# A nanobody against a putative phosphoglycerate mutase

The surface that this nanobody covered on its target, a putative phosphoglycerate mutase, ran from a helix and loop early in the chain to the C-terminal strand and its neighbours. It offered charged side chains, nonpolar patches and exposed backbone. All structures and binding effects described here were computed, and none should be taken as an experimental result.

Target sequence: MAEVHVCRHGQDEDNRDGLLNGRRDRPLTALGREQASEVALRLKNGGVSYDVILASPLQRAYETACAIGRALDLVVETDEELTERDFGILAGKPVADIRKYAGENVLQGDKVLYFLEVEGAETFDECFNRAARLLKRVDERFSGKRVLLVCHGDIGKMVQAVRKNITWRDALLLPYMSNTDIVEL

Starting nanobody: QVQLQESGGGLVQAGGSLRLSCAVSGSLISFNTMDWYRQAPGKQRELVASLTLLGRTKYADSVKGRFTITRDNAKNTVYLQMNSLKPEDTAVYYCHADPLIKSVITGKWDYWGQGTQVTVSS

Predicted complex (target, then binder):
Amino acid sequence: MAEVHVCRHGQDEDNRDGLLNGRRDRPLTALGREQASEVALRLKNGGVSYDVILASPLQRAYETACAIGRALDLVVETDEELTERDFGILAGKPVADIRKYAGENVLQGDKVLYFLEVEGAETFDECFNRAARLLKRVDERFSGKRVLLVCHGDIGKMVQAVRKNITWRDALLLPYMSNTDIVEL
Amino acid sequence: QVQLQESGGGLVQAGGSLRLSCAVSGSLISFNTMDWYRQAPGKQRELVASLTLLGRTKYADSVKGRFTITRDNAKNTVYLQMNSLKPEDTAVYYCHADPLIKSVITGKWDYWGQGTQVTVSS
């Protein structure tokens, strides 16, 4: 099996503006780039090594991964299964408007109100299933290796759910991942 | 399992000095920051000093110029040198660590010591 860590991207423009991002492809803010550079230097100076960096293709995650890759002398590979959960019609909407679209079909996590079903959005069951497919490929390709996954909030929780063998509902209740937090699985 | 153990507290006269130590059972290089907090009776716990892995320091305004945070990676120990102590510095002082790599298994994202009492007499 691979040893897997998961990292959430640095702050993007949607985070700054209080908008739901999902598959929107907004750039890192100046703060987001600082966060990415700082975590990269902390990993290098902390003596943390990885054999592989695998990133979401969305620029906020890819750019964060590239900052880490430069510091650790690793090439970043992308994987589409690390893309953030599809937010459907909520993409680009204010975080404050979640109940307007989802009604009571929500779950309150640590610091995030999760909408469970809205038009066009990926369900957590679907997101969990693609996290499982991703981790199976990671274990097949990188057995005995240390792998850093650079991705997003919801998909990162689903990766934790799969690896810890807990339900996606329980994973959503785990502590909030701040920008550039790294969690070992 | 990481454990933080403070020592060096005690009773000291105003104007005196103390050095607090925080021994870490793991390697100091495994943390983003090592910090000292304090809590006086009836008050909220407040940050006193912080030291990042990269060597940057941050101090509460009330202690700038009087307190110095340092580390010894070989001994896995963080120190707080407290000079020119005032009665207002009386508090329980806590060592705190923010790990570089977090674990969901324990449900803990940071580590705290049990605290050491510092009492500054007039």
């Amino acid at each position: 099996m691979a040893e897997v860590h998961v990292c959430r991207h640095g702050q993007d423009e949607d985070n700054r503006d209080g908008l739901l991002n999902g598959r929107r492809d907004r750039p890192l803010t100046a703060l987001g780039r600082e966060q990415a550079s700082e975590v990269a230097l902390r990993l290098k100076n902390g003596g943390v090594s990885y054999d592989v960096i695998l990133a979401s293709p969305l620029q906020r995650a890819y750019e964060t991964a590239c900052a880490i890759g430069r510091a650790l002398d690793l090439v970043v590979e992308t994987d589409e299964e690390l893309t953030e959960r599809d937010f459907g019609i909520l993409a680009g909407k204010p975080v404050a408007d979640i109940r307007k679209y989802a009604g009571e079909n929500v779950l309150q996590g640590d610091k995030v109100l999760y909408f469970l079903e809205v038009e066009g959005a990926e369900t957590f069951d679907e997101c969990f299933n693609r996290a499982a497919r991703l981790l199976k490929r990671v274990d097949e390709r990188f057995s005995g290796k240390r792998v850093l996954l650079v991705c997003h909030g919801d998909i990162g929780k689903m990766v934790q759910a799969v690896r810890k063998n807990i339900t996606w509902r329980d994973a959503l209740l785990l502590p909030y991942m701040s920008n550039t937090d790294i969690v070992e699985l | 399992q990481v454990q933080l153990q403070e020592s060096g507290g005690g009773l000291v006269q105003a104007g005196g000095s103390l050095r607090l130590s925080c021994a870490v059972s793991g390697s100091l290089i495994s943390f983003n920051t090592m910090d000292w907090y304090r809590q006086a009776p009836g008050k909220q716990r407040e940050l006193v000093a912080s030291l990042t892995l990269l060597g940057r320091t941050k101090y509460a305004d009330s202690v700038k110029g009087r307190f110095t945070i340092t580390r010894d990676n070989a001994k896995n120990t963080v120190y707080l040198q407290m000079n020119s102590l005032k009665p207002e510095d009386t508090a329980v002082y806590y060592c705190h660590a923010d790990p570089l790599i977090k674990s969901v298994i324990t449900g803990k994202w940071d580590y705290w010591g049990q605290g050491t009492q510092v009492t500054v007499s007039s």

Numbering is sequential along each chain, without an antibody scheme. At the outset, binder N32 in CDR1 lay against target R42, while L53 and L54 in CDR2 covered target L41, R42, N45 and G46. In CDR3, L100 rested on target R42 and L43, I101 met target H5, I182 and E184, and K102 paired its backbone with that of target I182 and E184. Each round applied one or more swaps to the running best, initially this design.

Round 1. The swap of V to L at position 104, in CDR3, left predicted binding about unchanged. Valine had touched target K164, and the longer leucine also reached target Q160, L174 and V183. The wider contact brought no evident benefit here, and the starting design stayed.

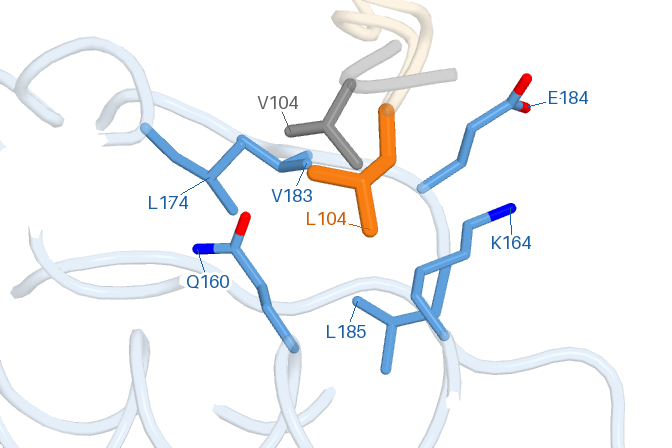
V to L at position 104 beside target Q160, K164, L174 and V183, with the old side chain gray, the new one orange and target residues blue. Dashes in these pictures mark polar contacts in a single prediction; the discussion ignores those that don't recur across predictions.

Round 2. T to D at position 52, in CDR2, and L to D at position 100 were predicted to destabilize the complex greatly. Binder T52 had only grazed target R42, whereas L100 had pressed against target R42 and L43. The variant could not be placed reliably and was dropped. Burying a carboxylate where leucine had been may have cost more than the nearby arginine could repay.

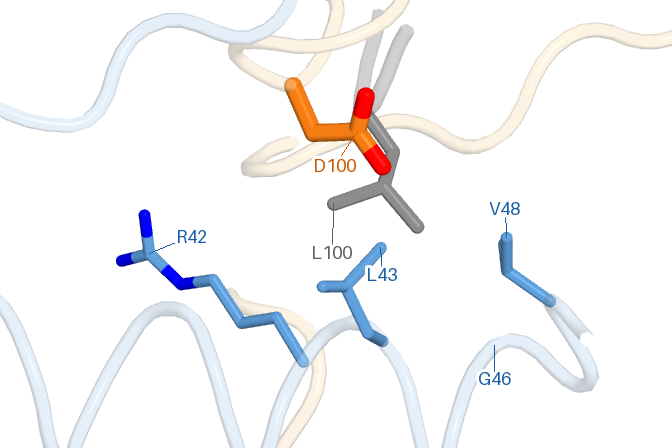
L to D at position 100, overlaid on the earlier pose, with target R42, L43, G46 and V48.

Round 3. With L to F at position 53, I to D at position 105 and W to N at position 109, predicted binding was essentially unchanged. Binder F53 kept target R42 and N45 but lost G46. In CDR3, D105 turned a faint contact with target K164 into a salt bridge, while the small N109 kept target P175 and gave up M177 and V183. Gains and losses may have cancelled, and the swaps were not kept.

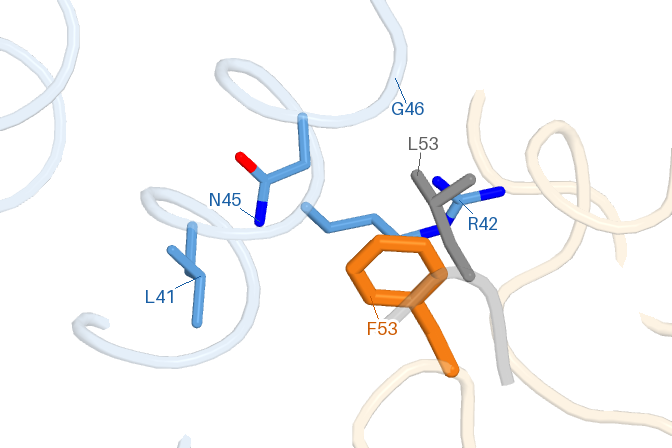
L to F at position 53, with target L41, R42, N45 and G46.

Round 4. N to L at position 32, L to V at position 100 and K to T at position 102 had a strongly negative predicted effect. The old residues had covered target R42, L43, D181 and V183, and the discarded variant had no dependable pose. Shorter, β-branched side chains at 100 and 102 perhaps failed to reach those surfaces.

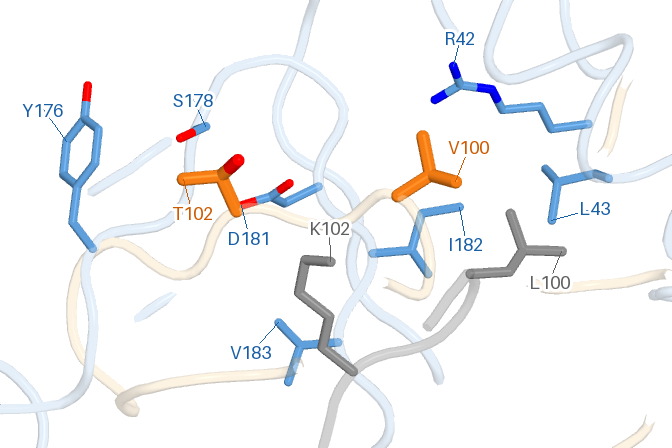
L to V at position 100 and K to T at position 102, overlaid on the earlier pose, with target R42, L43, D181 and V183.

Round 5. I to V at position 29, S to R at position 30 and T to Q at position 52 improved predicted binding. In CDR1, S30 had lacked a steady partner, but the long arginine hydrogen bonded to the backbone of target G46, and V29 settled against that same glycine. Binder Q52 made no lasting contact. The new bond plausibly helped, though no swap was isolated, and all three entered the running best.

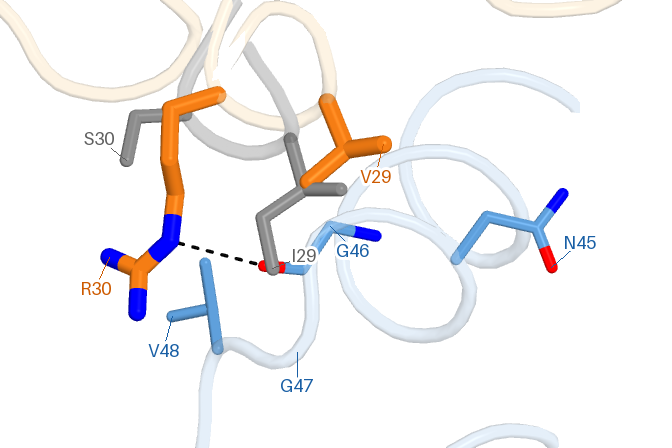
S to R at position 30 and I to V at position 29, with target N45 through V48.

Round 6. After N to D at position 32, L to Y at position 100 and I to Y at position 105, predicted binding was sharply reduced. Of the replaced residues, only L100 had been in firm contact, with target R42. The new contacts were uncertain, but tyrosine may have been too bulky there. The variant was set aside.

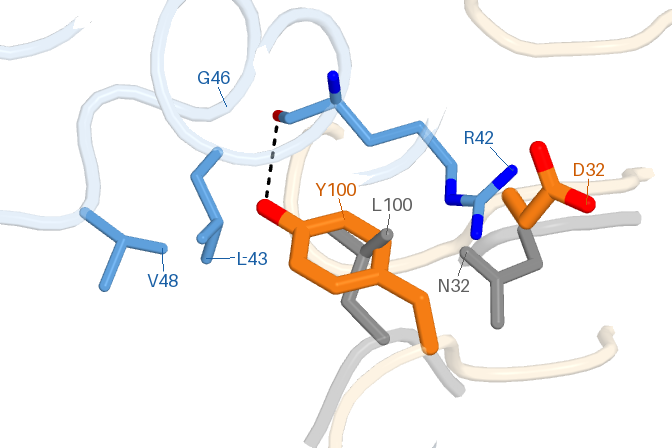
L to Y at position 100 and N to D at position 32, with target R42, L43, G46 and V48.

Round 7. K to Q at position 102, S to W at position 103 and V to F at position 104 gave a design far inferior by the score. This binder segment had followed target D181 through E184 and reached K164 and L174. No credible pose emerged, possibly because the large rings disturbed the backbone pairing, and the running best stood.

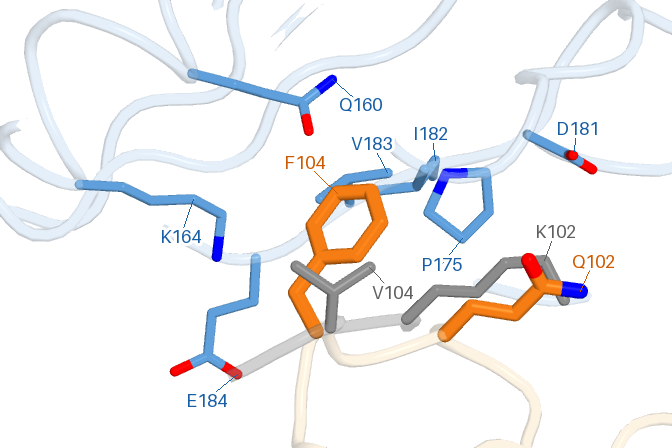
V to F at position 104 and K to Q at position 102, with target K164 and D181 through E184.

Round 8. L to P at position 53 and V to L at position 104 were predicted to stabilize the complex, and both were kept. Binder L104 retained valine's contacts with target K164 and L174, added Q160 and L185, and paired its backbone with target E184. Binder K102 gained a salt bridge to target D181, while P53 touched target R42 less than leucine had. Since L104 alone was neutral in round 1, the gain probably involved the proline or the swaps from round 5.

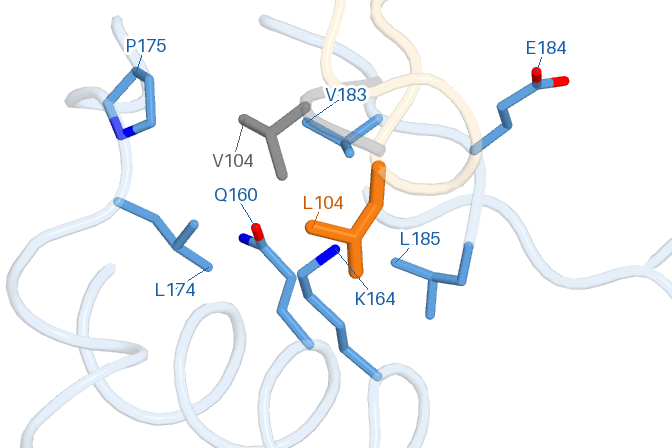
V to L at position 104, with target Q160, K164, L174, E184 and L185.

Round 9. The predicted effect of V to H at position 29 was positive. Valine had skimmed target N45 and G46, whereas the larger, polar ring lay against N45. Binder R30 and L104 gained hydrogen bonds to target G47 and K164 respectively, although binder S103 let go of target E184. Histidine may have seated CDR1 better, and it was carried forward.

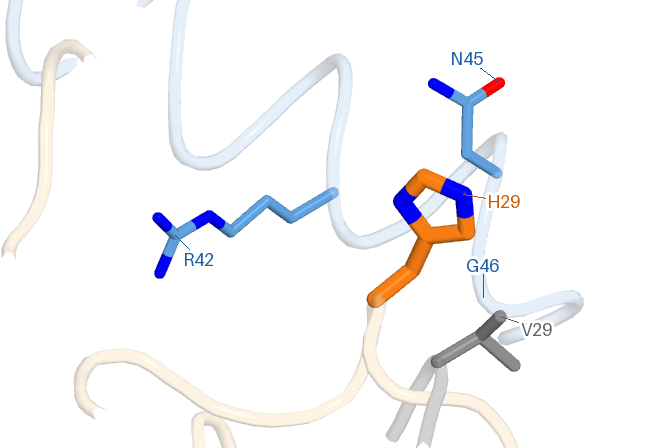
V to H at position 29, with target R42, N45 and G46.

Round 10. F to Y at position 31, I to K at position 105 and W to Y at position 109 proved superior by the score and joined the running best. Binder Y31 preserved a backbone hydrogen bond to target R42. K105 kept target L185 but not E184, and Y109 kept target P175 but not V183. These thinner contacts did not explain the gain.

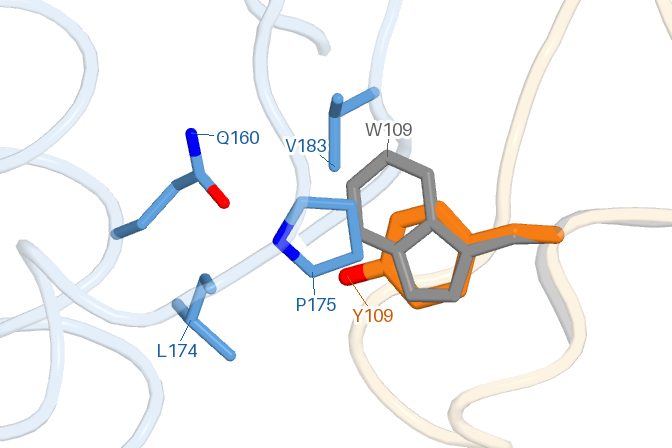
W to Y at position 109, with target Q160, L174, P175 and V183.

Round 11. Y to S at position 31, K to G at position 105 and Y to R at position 109 greatly reduced predicted binding. Binder R109 added a salt bridge to target D181 and a hydrogen bond to the backbone of Y176, and binder S31 kept its backbone bond. However, G105 lost target L185, the pose moved, and binder H29 and R30 came away from target N45 and G46. Those losses apparently outweighed the new bonds, and nothing was retained.

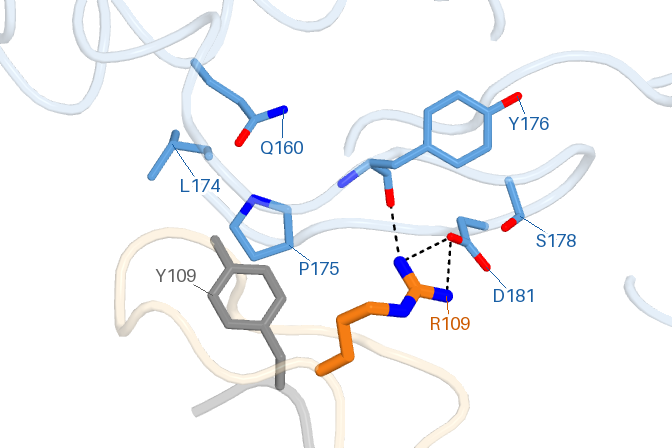
Y to R at position 109, with target P175, Y176 and D181.

Round 12. The reversal of Q to T at position 52 had a negative predicted effect, so glutamine stayed. Neither residue held a steady contact, but binder L54 lost a backbone hydrogen bond to target E38. Glutamine may have acted indirectly, by supporting the shape of CDR2.

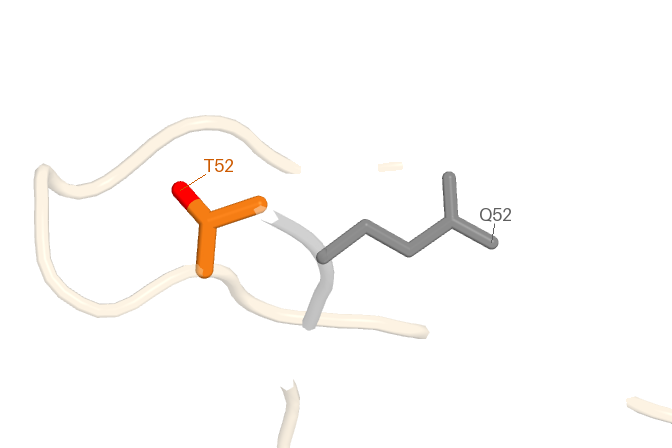
Q to T at position 52, with no target residue near enough to draw.

Round 13. Y to L at position 31, P to G at position 53 and K to D at position 105 were predicted to destabilize the complex. Binder D105 traded contact with target L185 for a salt bridge to K164. Binder L31 lost the bond to target R42, and binder L54 lost its hold on target E34 and E38, perhaps because glycine loosened CDR2. The swaps were discarded.

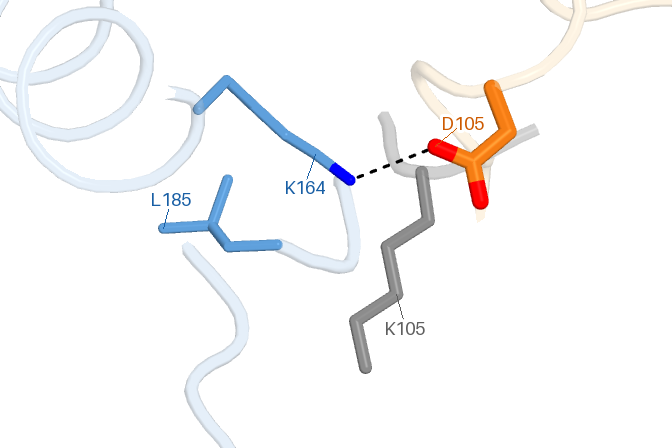
K to D at position 105, with target K164 and L185.

Round 14. N to Q at position 32, L to P at position 100 and K to R at position 105 left predicted binding much reduced. Binder P100 kept target R42 but lost L43, and neither Q32 nor R105 found a steady partner. CDR1 also lost contacts made by H29 and R30 with target N45 and G46, suggesting that the disturbance spread. The running best remained in place.

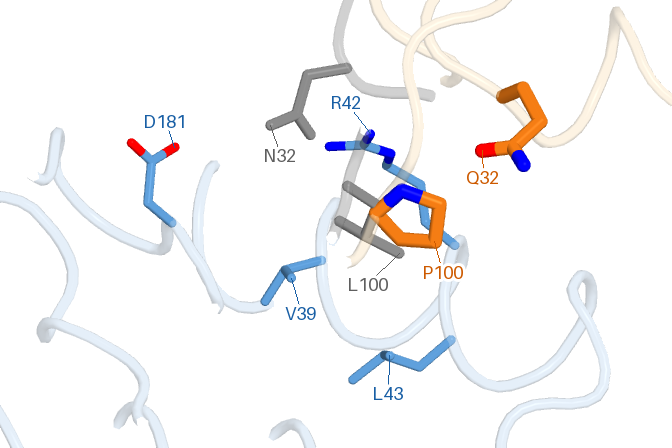
L to P at position 100 and N to Q at position 32, with target V39, R42, L43 and D181.

Round 15. For R to N at position 30, L to G at position 100 and Y to F at position 109, the predicted effect was severely negative. The variant, which had no trustworthy pose, was dropped. Asparagine probably lacked arginine's reach to the backbone of target G46 and G47, and glycine had no side chain to cover target R42 and L43.

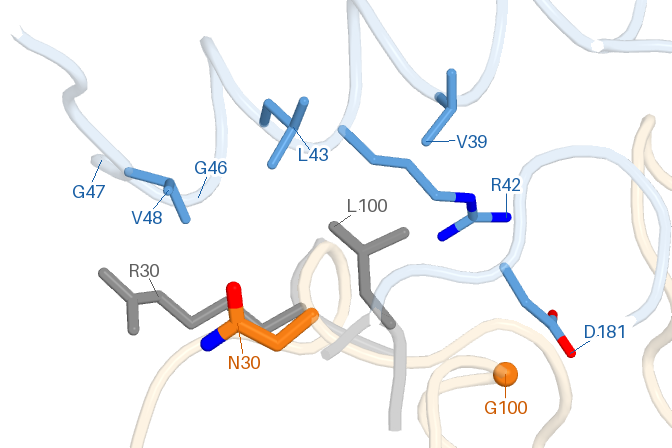
R to N at position 30 and L to G at position 100, overlaid on the earlier pose, with target R42, L43, G46 and G47.

Round 16. Y to R at position 31, L to N at position 100 and Y to V at position 109 were far inferior by the score and were not adopted. The old residues had engaged target R42, L43 and P175, but the new ones could not be located with confidence. A polar amide at 100 and a positive charge near target R42 were both plausible liabilities.

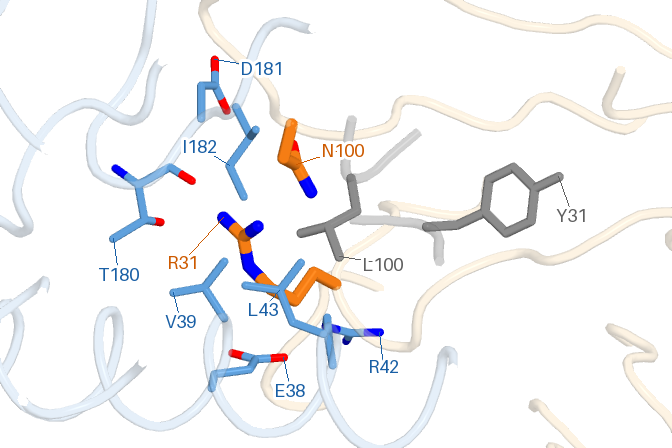
Y to R at position 31 and L to N at position 100, overlaid on the earlier pose, with target E38, R42, L43 and D181.

Round 17. L to M at position 54 and L to K at position 104 were predicted to destabilize the complex strongly, so both leucines stayed. Methionine reproduced the contacts with target E34 and E38. Lysine merely brushed target K164 and E184, losing the packing and hydrogen bonds of binder L104. That made position 104 the likelier cause, with a positive charge ill suited to a partly nonpolar site beside target K164.

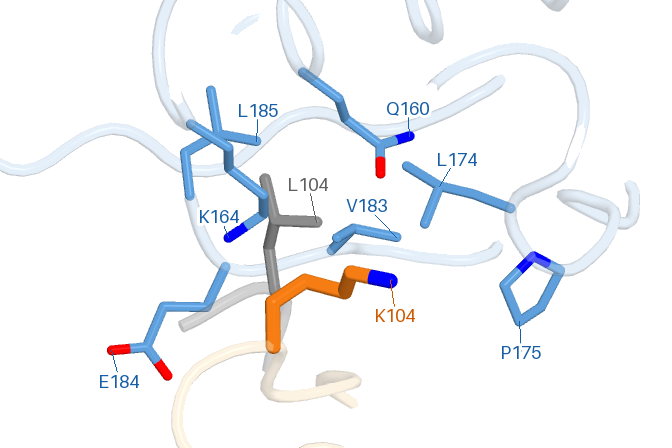
L to K at position 104, with target Q160, K164, L174, E184 and L185.

Round 18. Y to F at position 31 and Q to T at position 52 reduced predicted binding and were not kept. Binder F31 lost the backbone bond to target R42, and L54 again lost its bond to target E38, although binder K105 gained a salt bridge to target E184. Threonine alone had been unfavorable in round 12, so the value of the tyrosine hydroxyl remained unclear.

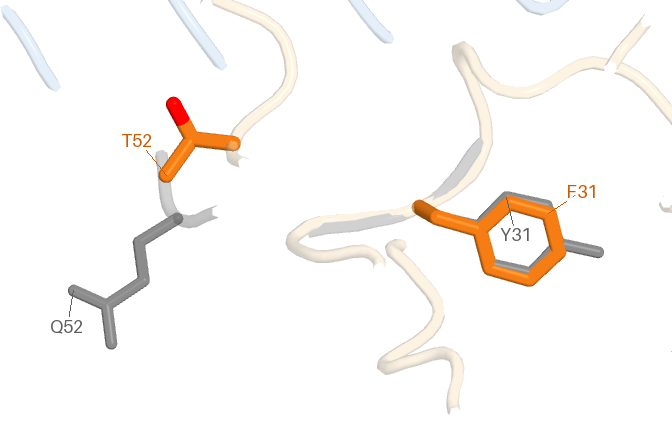
Y to F at position 31 and Q to T at position 52, with no target residue close enough to show.

The best design overall came from round 10. It carried H29, R30, Y31, Q52, P53, L104, K105 and Y109, had a confidently modelled interface, and was far superior to the start by the score.

Final nanobody: QVQLQESGGGLVQAGGSLRLSCAVSGSLHRYNTMDWYRQAPGKQRELVASLQPLGRTKYADSVKGRFTITRDNAKNTVYLQMNSLKPEDTAVYYCHADPLIKSLKTGKYDYWGQGTQVTVSS

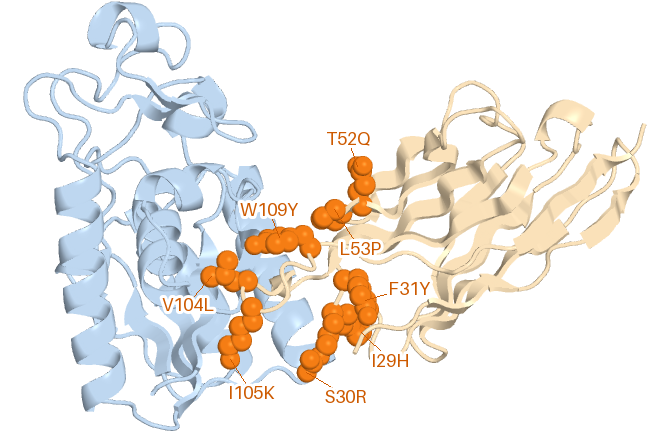
The whole final complex, with the target pale blue, the binder pale orange and side chains that differ from the start as orange spheres.

On this target, the predictions favored a CDR3 that paired its backbone with target I182 and E184 and set aliphatic side chains around that pairing. Binder L100 covered target R42 and L43, I101 (never varied) lay on target H5, V48, I182 and E184, and L104 sat among target Q160, K164, L174 and L185. Binder K102 supplied a positive partner for target D181, while K105 and Y109 rested on target L185 and P175.

In CDR1, they favored histidine at 29 against target N45, a long hydrogen bond donor at 30 for the backbone of target G46 and G47, and an aromatic residue at 31 with its backbone bonded to target R42. In CDR2, they preferred glutamine to threonine at 52, alongside P53 and a nonpolar residue at 54 against target E34 and E38.

The predictions argued against replacing binder L100, since every such variant fared far worse, though always in company with other swaps. Lysine at 104 and large rings at 103 and 104 looked similarly risky. Added salt bridges brought no predicted gain in variants that also gave up existing packing or backbone hydrogen bonds.